Edits to an antibody Fv against the Protein DA1-like domain-containing protein of Lentzea waywayandensis

Target: MTHSWQHSTTVAGIDVVRGLTRARFGATVAHEIGHAWLIQRGALVTDPVLVEGTCEVFASAWLKRQPGSYPGALREAMWTNPDQVYGEGYRRVREAVVRKGIHPVLHSLCTSGTLP

Starting Fv, each chain numbered sequentially: VH: DVQLQESGPSLVKPSQTLSLTCSVTGDSVTDRVWSWIRKFPGNRLEYMGFVMRFGRAYYNPSLKSRISITRDTSKNQYYLDLNSVTTEDTATYYCANGGLSYWGQGTLVTVSA VL: DIVLTQSPATLSVTPGNSVSLSCRASQSVDIYLHWYQQKSHESPRLLIKYGSTLESGIPSRFSGSGSGTDFTLSINSVETEDFGMYFCQQSDRFPYTFGGGTKLEIK

A model of the two together, with the target as the first chain:
Amino acid sequence: MTHSWQHSTTVAGIDVVRGLTRARFGATVAHEIGHAWLIQRGALVTDPVLVEGTCEVFASAWLKRQPGSYPGALREAMWTNPDQVYGEGYRRVREAVVRKGIHPVLHSLCTSGTLP
Amino acid sequence: DVQLQESGPSLVKPSQTLSLTCSVTGDSVTDRVWSWIRKFPGNRLEYMGFVMRFGRAYYNPSLKSRISITRDTSKNQYYLDLNSVTTEDTATYYCANGGLSYWGQGTLVTVSA
Amino acid sequence: DIVLTQSPATLSVTPGNSVSLSCRASQSVDIYLHWYQQKSHESPRLLIKYGSTLESGIPSRFSGSGSGTDFTLSINSVETEDFGMYFCQQSDRFPYTFGGGTKLEIK
């Protein structure tokens, strides 16, 4: 995705659409950064539910830092996703992060391939 | 209202590639998980694998060197290719969504000389 | 791979009576166990997800219970349209696996 380097600030429909597109794109990039991170670390996790769930946590963490209400709506959609991989993976990893913190969870996924 | 429909040959010769198509209506294949499952004679079900966004796919290790699951978002379809088939691959093949809440009707594929 | 063992293999019942079907996992699958019905010449139909959550559109006479390794599908007052195969499936870890099924048939 390519962003425009414009200096004007506009509350027009184009800027709103760019904001919605930015959030979806940023979440997607953050998800893929999760994959790259696991690969770079030589992580032992191979279960696609945990792999994809971890990458969704990367996306959710990025969305949490974004302004406006739309990133929060995307995070809610991720939480309620009925899919057995994306949705379930996200819920499992996020719940582990809530209980143990992000660093212990990532450490466990990298060193043992499981959630702590 | 999501609907899935399998299509492809009903007879495949040993050593050839079994190729099936799943056509999806009522939802986009782009950002969801899409699965292939097969049911052998004798009622044994096997989860074969799935494909997701960017074409990322995960396969049952029992099939990993023979299976490929791909998609074409412009046609709203996804595909199963199973290489080097034997008579043991005779089964009814189903496509399904990631939650396994929507299934195609199933297509029987017989592997026979 | 997680092995799911369903029992009994066949269960004969008179309509109006209640039944319970068992699914036992070789190791804990937490709540990530789902139940499907499959009638002759039909596709599997999701009944219960996550051990006990009734899928939308499924009659309330179906219920699920259990967690960990032992799960039960219960059908209160079996109706004639309930006869067929029942499968459990785990989504705790990949590859997902199915049980061998229980055939529910008329007595």

All structures and outcomes here are computed predictions about the interface, not measurements.

1. Light Asp92 holds target Arg92 through a salt bridge and a backbone hydrogen bond. Which way does affinity move with light aspartate 92 to glutamine?

Prediction: Sharply upward, making this mutant the current lead. Gln92 keeps the backbone bond and replaces the salt bridge with a hydrogen bond, while light Ser91 takes over from light Tyr32 in bonding to target Glu88. The longer side chain may meet the arginine more comfortably.

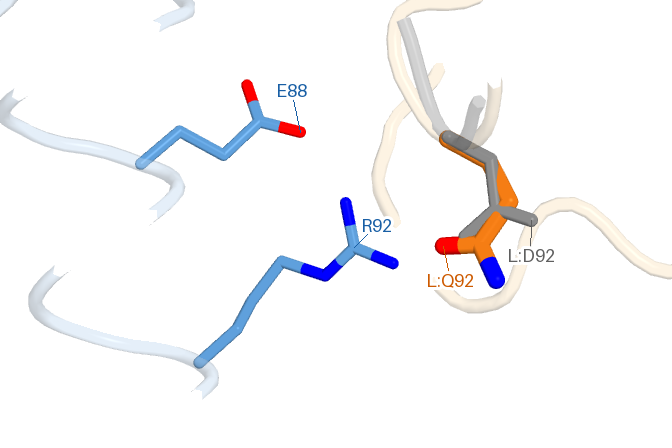
Light aspartate 92 (gray, old) to glutamine (orange, new), with target Glu88 and Arg92 (blue). Here and below, any dashes link polar atoms that lie close in one sampled model; some don't hold up in repeat predictions, and the text doesn't count them.

2. Heavy Tyr58 rests on target Pro48 and hydrogen-bonds to Glu52; heavy Gly99 grazes target residues 82 to 84. Is heavy tyrosine 58 to phenylalanine with glycine 99 to phenylalanine a gain or a loss?

Prediction: Seemingly a large loss. No reliable binding arrangement emerges. The missing hydroxyl or crowding at position 99 could be responsible.

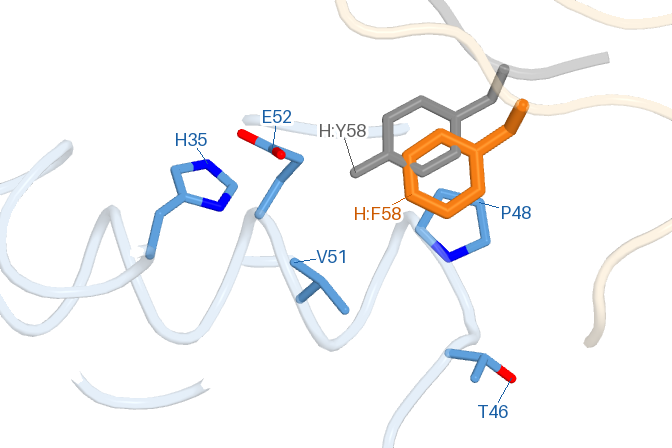
Heavy tyrosine 58 to phenylalanine, with target His35, Thr46, Pro48, Val51 and Glu52.

3. Heavy Val33 lies against target Val85 and Tyr86. Suppose heavy valine 33 to arginine is swapped in. Is that an upgrade?

Prediction: No, a downgrade. Arg33 forms a salt bridge with target Asp83 and still touches Val85, but leaves Tyr86. In this setting, the charge pair may not repay the lost aromatic contact.

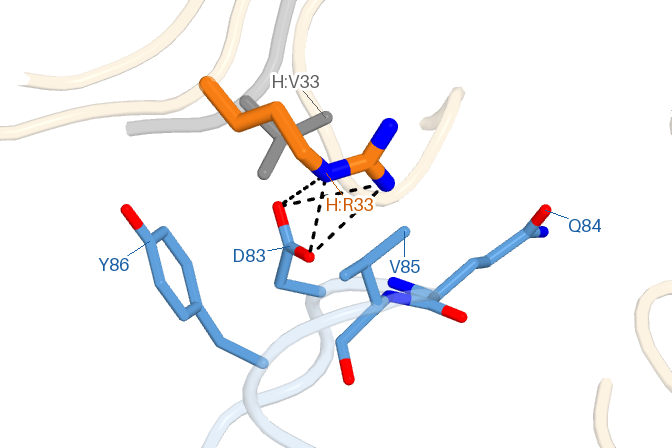
Heavy valine 33 to arginine, with target Asp83, Gln84, Val85 and Tyr86.

4. Light His34 only brushes target Gln84 and Glu88. Would you expect light histidine 34 to lysine to loosen the hold?

Prediction: Yes, greatly. Lys34 hardly reaches target Gln84, which loses its contacts with heavy Gly98, heavy Leu100 and light Gln89. A long, charged side chain probably disturbs the pocket around that glutamine.

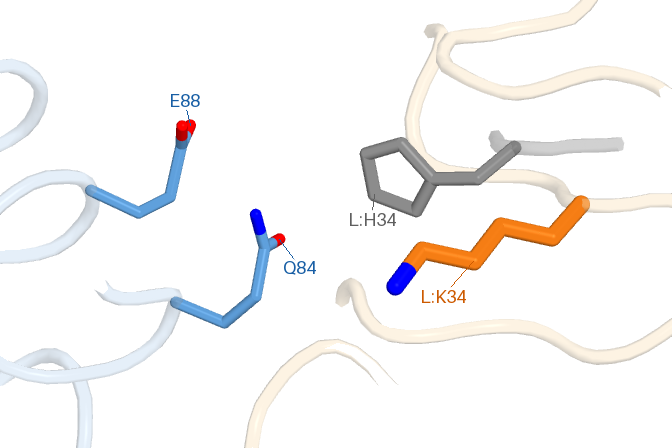
Light histidine 34 to lysine, with target Gln84 and Glu88.

5. Heavy Phe50 covers target Pro48 and Val85, and heavy Met52 meets target Glu52 and Tyr86. Where does affinity go with heavy phenylalanine 50 to arginine plus methionine 52 to leucine?

Prediction: Far downward. The complex cannot be modelled with confidence. Putting a charge against a nonpolar patch is a plausible cause, though the branched leucine may also fit poorly.

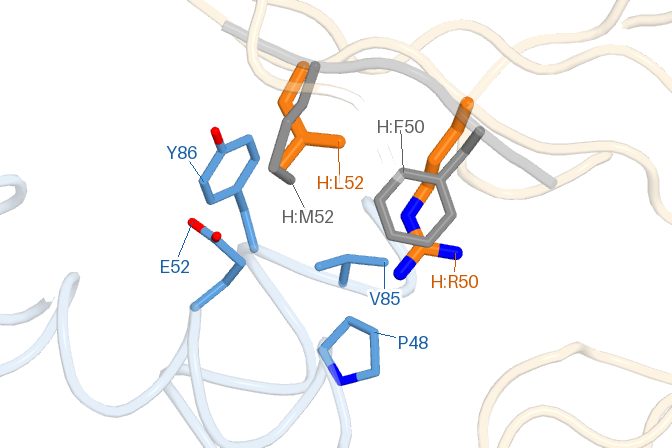
Heavy phenylalanine 50 to arginine and methionine 52 to leucine, with target Pro48, Glu52, Val85 and Tyr86.

6. Heavy Asp31 skims target Tyr86, while heavy Phe50 spans target Pro48 and Val85. In your view, does binding gain or lose from heavy aspartate 31 to tyrosine with phenylalanine 50 to isoleucine?

Prediction: It seems to lose heavily. Tyr31 finds no lasting partner, and Ile50 scarcely reaches target Val85. Both mutants lacking Phe50 suggest that the patch needs a broad ring, though each carries a second edit.

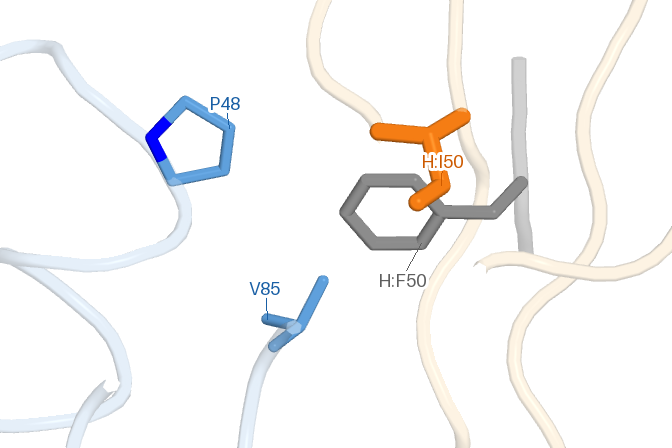
Heavy phenylalanine 50 to isoleucine, with target Pro48 and Val85.

7. Light Gln92 hydrogen-bonds to target Arg92; light Tyr96 touches target Val49 and Gln84 and bonds to the latter's backbone. Would swapping in light glutamine 92 to tryptophan and tyrosine 96 to tryptophan be an upgrade?

Prediction: No, more of a wash, so the current lead stays. Trp92 lies against target Arg92 and keeps the backbone bond, while Trp96 gives up its hydrogen bond and adds target Val85. Extra packing may offset the lost polar contacts.

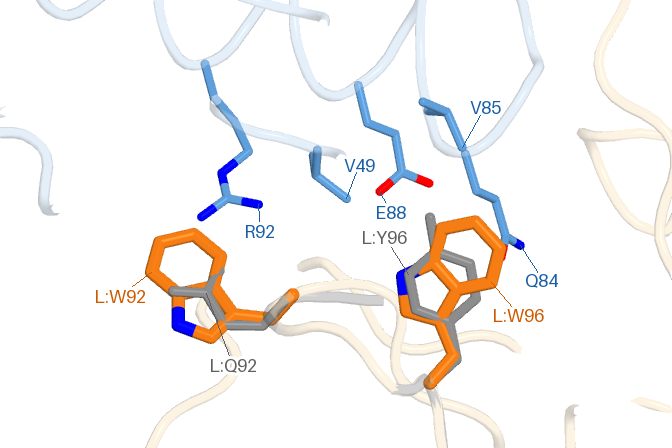
Light glutamine 92 and tyrosine 96, each to tryptophan, with target Val49, Gln84, Val85, Glu88 and Arg92.

8. Heavy Gly99 sits loosely by target residues 82 to 84, and light Tyr96 contacts target Val49 and Gln84. Would heavy glycine 99 to serine with light tyrosine 96 to phenylalanine loosen the hold?

Prediction: No, it tightens, and both edits enter the current lead. Ser99 settles against target Pro82. Phe96 loses the hydrogen bond to target Gln84 but adds Val85, which heavy Val33 releases. Closer packing at either edited site could explain the gain.

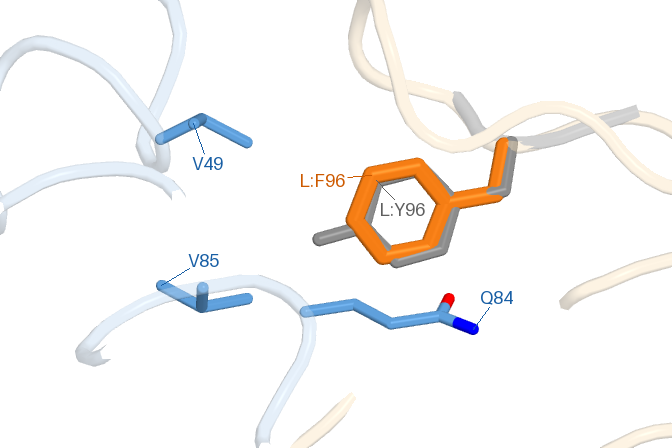
Light tyrosine 96 to phenylalanine, with target Val49, Gln84 and Val85.

9. Heavy Gly98 bonds backbone to backbone with target Gln84, and light Tyr50 hydrogen-bonds to target Glu88 and Arg91. Which way does affinity move with heavy glycine 98 to leucine plus light tyrosine 50 to histidine?

Prediction: Steeply downward. Leu98 presses on target Gln84 and Val85 without the backbone bond, and heavy Ser99 and Leu100 lose their contacts. His50 keeps only target Glu88. Bulk may displace the heavy loop, but the lost Arg91 bond could matter too.

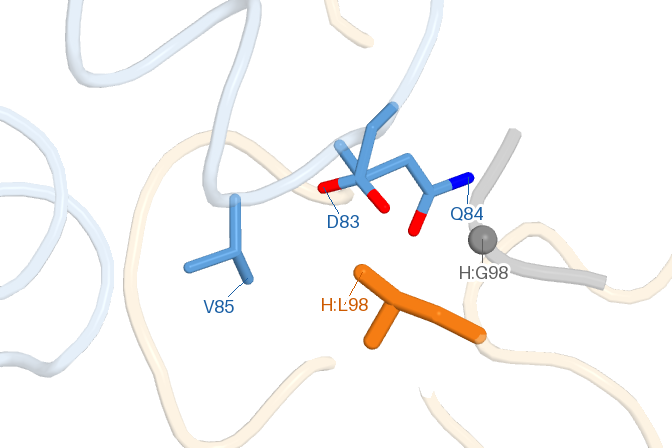
Heavy glycine 98 to leucine, with target Asp83, Gln84 and Val85.

10. Light Gln92 binds target Arg92 through both backbone and side chain. Would you call light glutamine 92 to glutamate a gain or a loss?

Prediction: Seemingly neither, and glutamine stays. Glu92 keeps the backbone bond and restores a salt bridge. Since it matches glutamine, which far outdid aspartate, reach probably matters more than charge here.

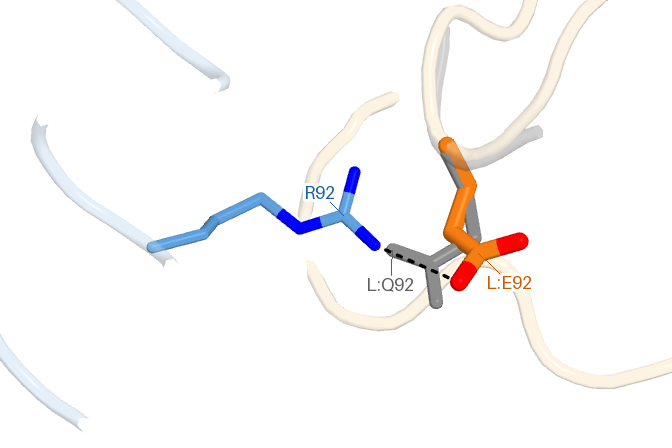
Light glutamine 92 to glutamate, with target Arg92.

11. Heavy Gly98 meets target Gln84 through its backbone alone. Suppose heavy glycine 98 to glutamate goes in. Is that an upgrade?

Prediction: No, a downgrade. The backbone bond survives, but Glu98 lies against target Asp83. Like charges may repel, and the leucine mutant also hints that this position has little room.

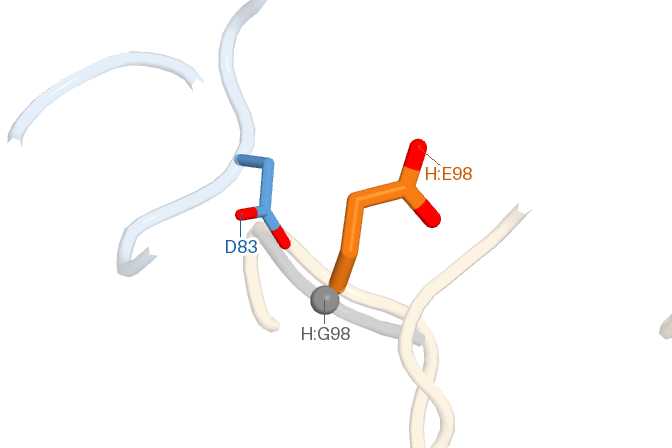
Heavy glycine 98 to glutamate, with target Asp83 and the old binder laid onto the new pose.

12. Heavy Arg56 forms a salt bridge with target Glu32 and both leans on and hydrogen-bonds to His35. Would you expect heavy arginine 56 to glutamine to loosen the hold?

Prediction: No, it is about unchanged, and arginine stays. Gln56 merely grazes target His35 and Glu52, and heavy Tyr58 loses its bond to Glu52. New packing by heavy Val33 on target Val85 and heavy Arg53 on target Tyr86 may compensate.

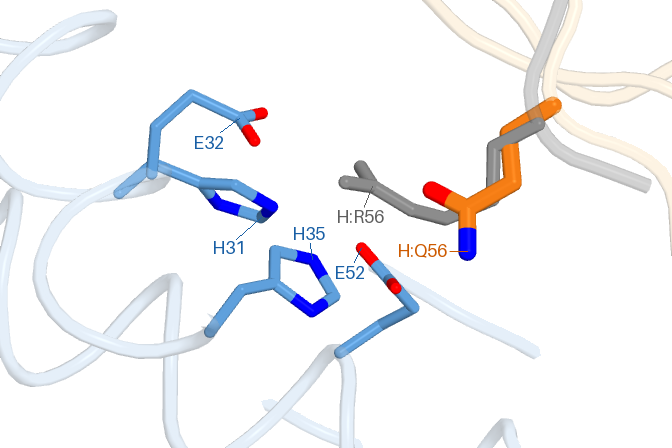
Heavy arginine 56 to glutamine, with target His31, Glu32, His35 and Glu52.

13. Heavy Val33 now touches target Asp83 and Tyr86; light Phe94 rests on target Pro48 and bonds through its backbone to Asp47. Where does affinity go with heavy valine 33 to threonine plus light phenylalanine 94 to leucine?

Prediction: Downward. Thr33 hydrogen-bonds to target Asp83 but leaves Tyr86. Leu94 touches target Pro48 and Val49 but drops the backbone bond. Heavy Phe50, Arg56 and Tyr58 each lose a contact too, suggesting a wider shift that either edit could cause.

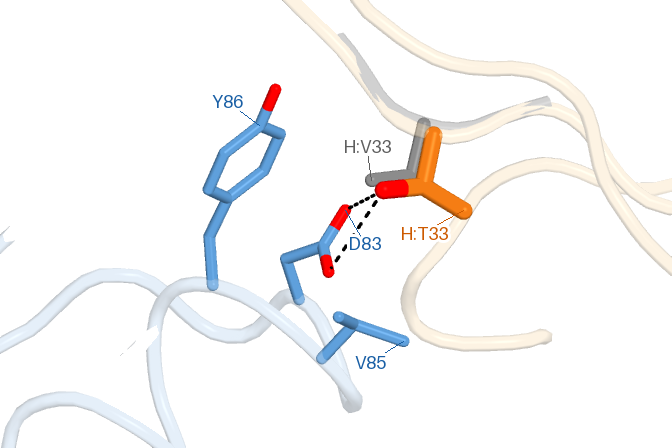
Heavy valine 33 to threonine, with target Asp83, Val85 and Tyr86.

14. Heavy Arg56 engages target Glu32 and His35, and light Gln89 hydrogen-bonds to target Gln84. Is heavy arginine 56 to threonine with light glutamine 89 to threonine a gain or a loss?

Prediction: Seemingly a large loss. Neither short threonine keeps a stable target contact. Because glutamine can replace Arg56, suspicion leans toward position 89, although neither threonine is tested alone.

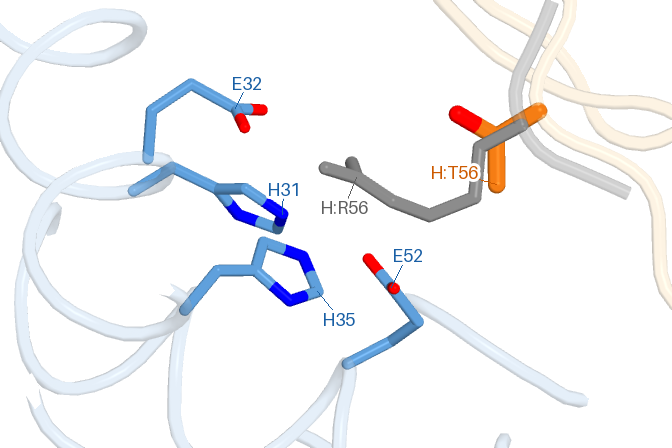
Heavy arginine 56 to threonine, with target His31, Glu32, His35 and Glu52.

15. In the current lead, heavy Val33 lies against target Asp83 and Tyr86. Suppose heavy valine 33 to arginine is swapped in here. Is that an upgrade?

Prediction: Yes, and it joins the current lead. Arg33 forms a salt bridge with target Asp83 and touches Val85 and Tyr86, while light Tyr36 gains a hydrogen bond to target Gln84. Mutant 3 makes the same edit but loses the Tyr86 contact. Heavy Ser99 and light Phe96, acquired since, may let the arginine fit.

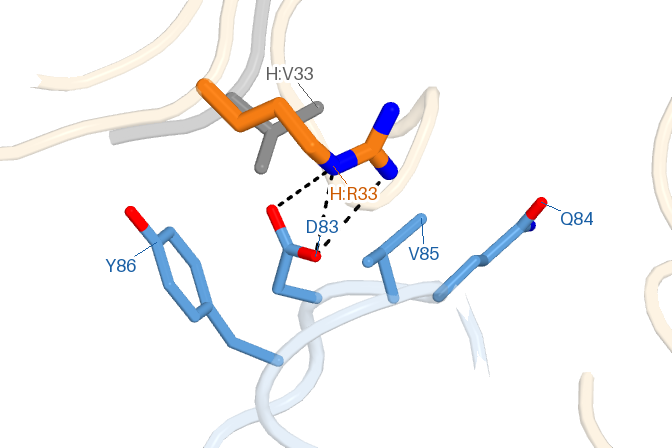
Heavy valine 33 to arginine, with target Asp83, Gln84, Val85 and Tyr86.

The best design carries heavy Arg33 and Ser99 with light Gln92 and Phe96, and is predicted to bind far better than the start: VH: DVQLQESGPSLVKPSQTLSLTCSVTGDSVTDRRWSWIRKFPGNRLEYMGFVMRFGRAYYNPSLKSRISITRDTSKNQYYLDLNSVTTEDTATYYCANGSLSYWGQGTLVTVSA VL: DIVLTQSPATLSVTPGNSVSLSCRASQSVDIYLHWYQQKSHESPRLLIKYGSTLESGIPSRFSGSGSGTDFTLSINSVETEDFGMYFCQQSQRFPFTFGGGTKLEIK

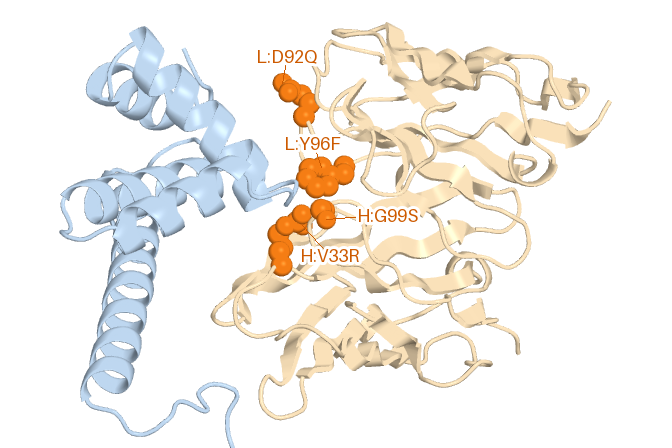
The whole final complex, with the target pale blue, the binder pale orange and changed side chains as orange spheres.

The predictions favor a binder that encloses target Gln84, using the backbone of heavy Gly98, packing from heavy Leu100 and light His34, and hydrogen bonds from light Tyr36 and Gln89. For the nonpolar patch of target Pro48, Val49 and Val85, they favor aromatic rings at heavy 50 and 58 and light 94 and 96, though the evidence comes from paired edits. Target Arg92 appears to want a backbone bond and a side chain longer than aspartate at light 92, with charge optional. Target Asp83 suits arginine at heavy 33, apparently when contact with Tyr86 survives, and target Pro82 accommodates a small serine at heavy 99.

The predictions disfavor lysine at light 34, bulk or negative charge at heavy 98 and, less certainly, replacing heavy Phe50 or shortening light Gln89. They also caution against prizing salt bridges for their own sake: the one from heavy Arg56 to target Glu32 looks dispensable, and the value of a new one depends on its surroundings.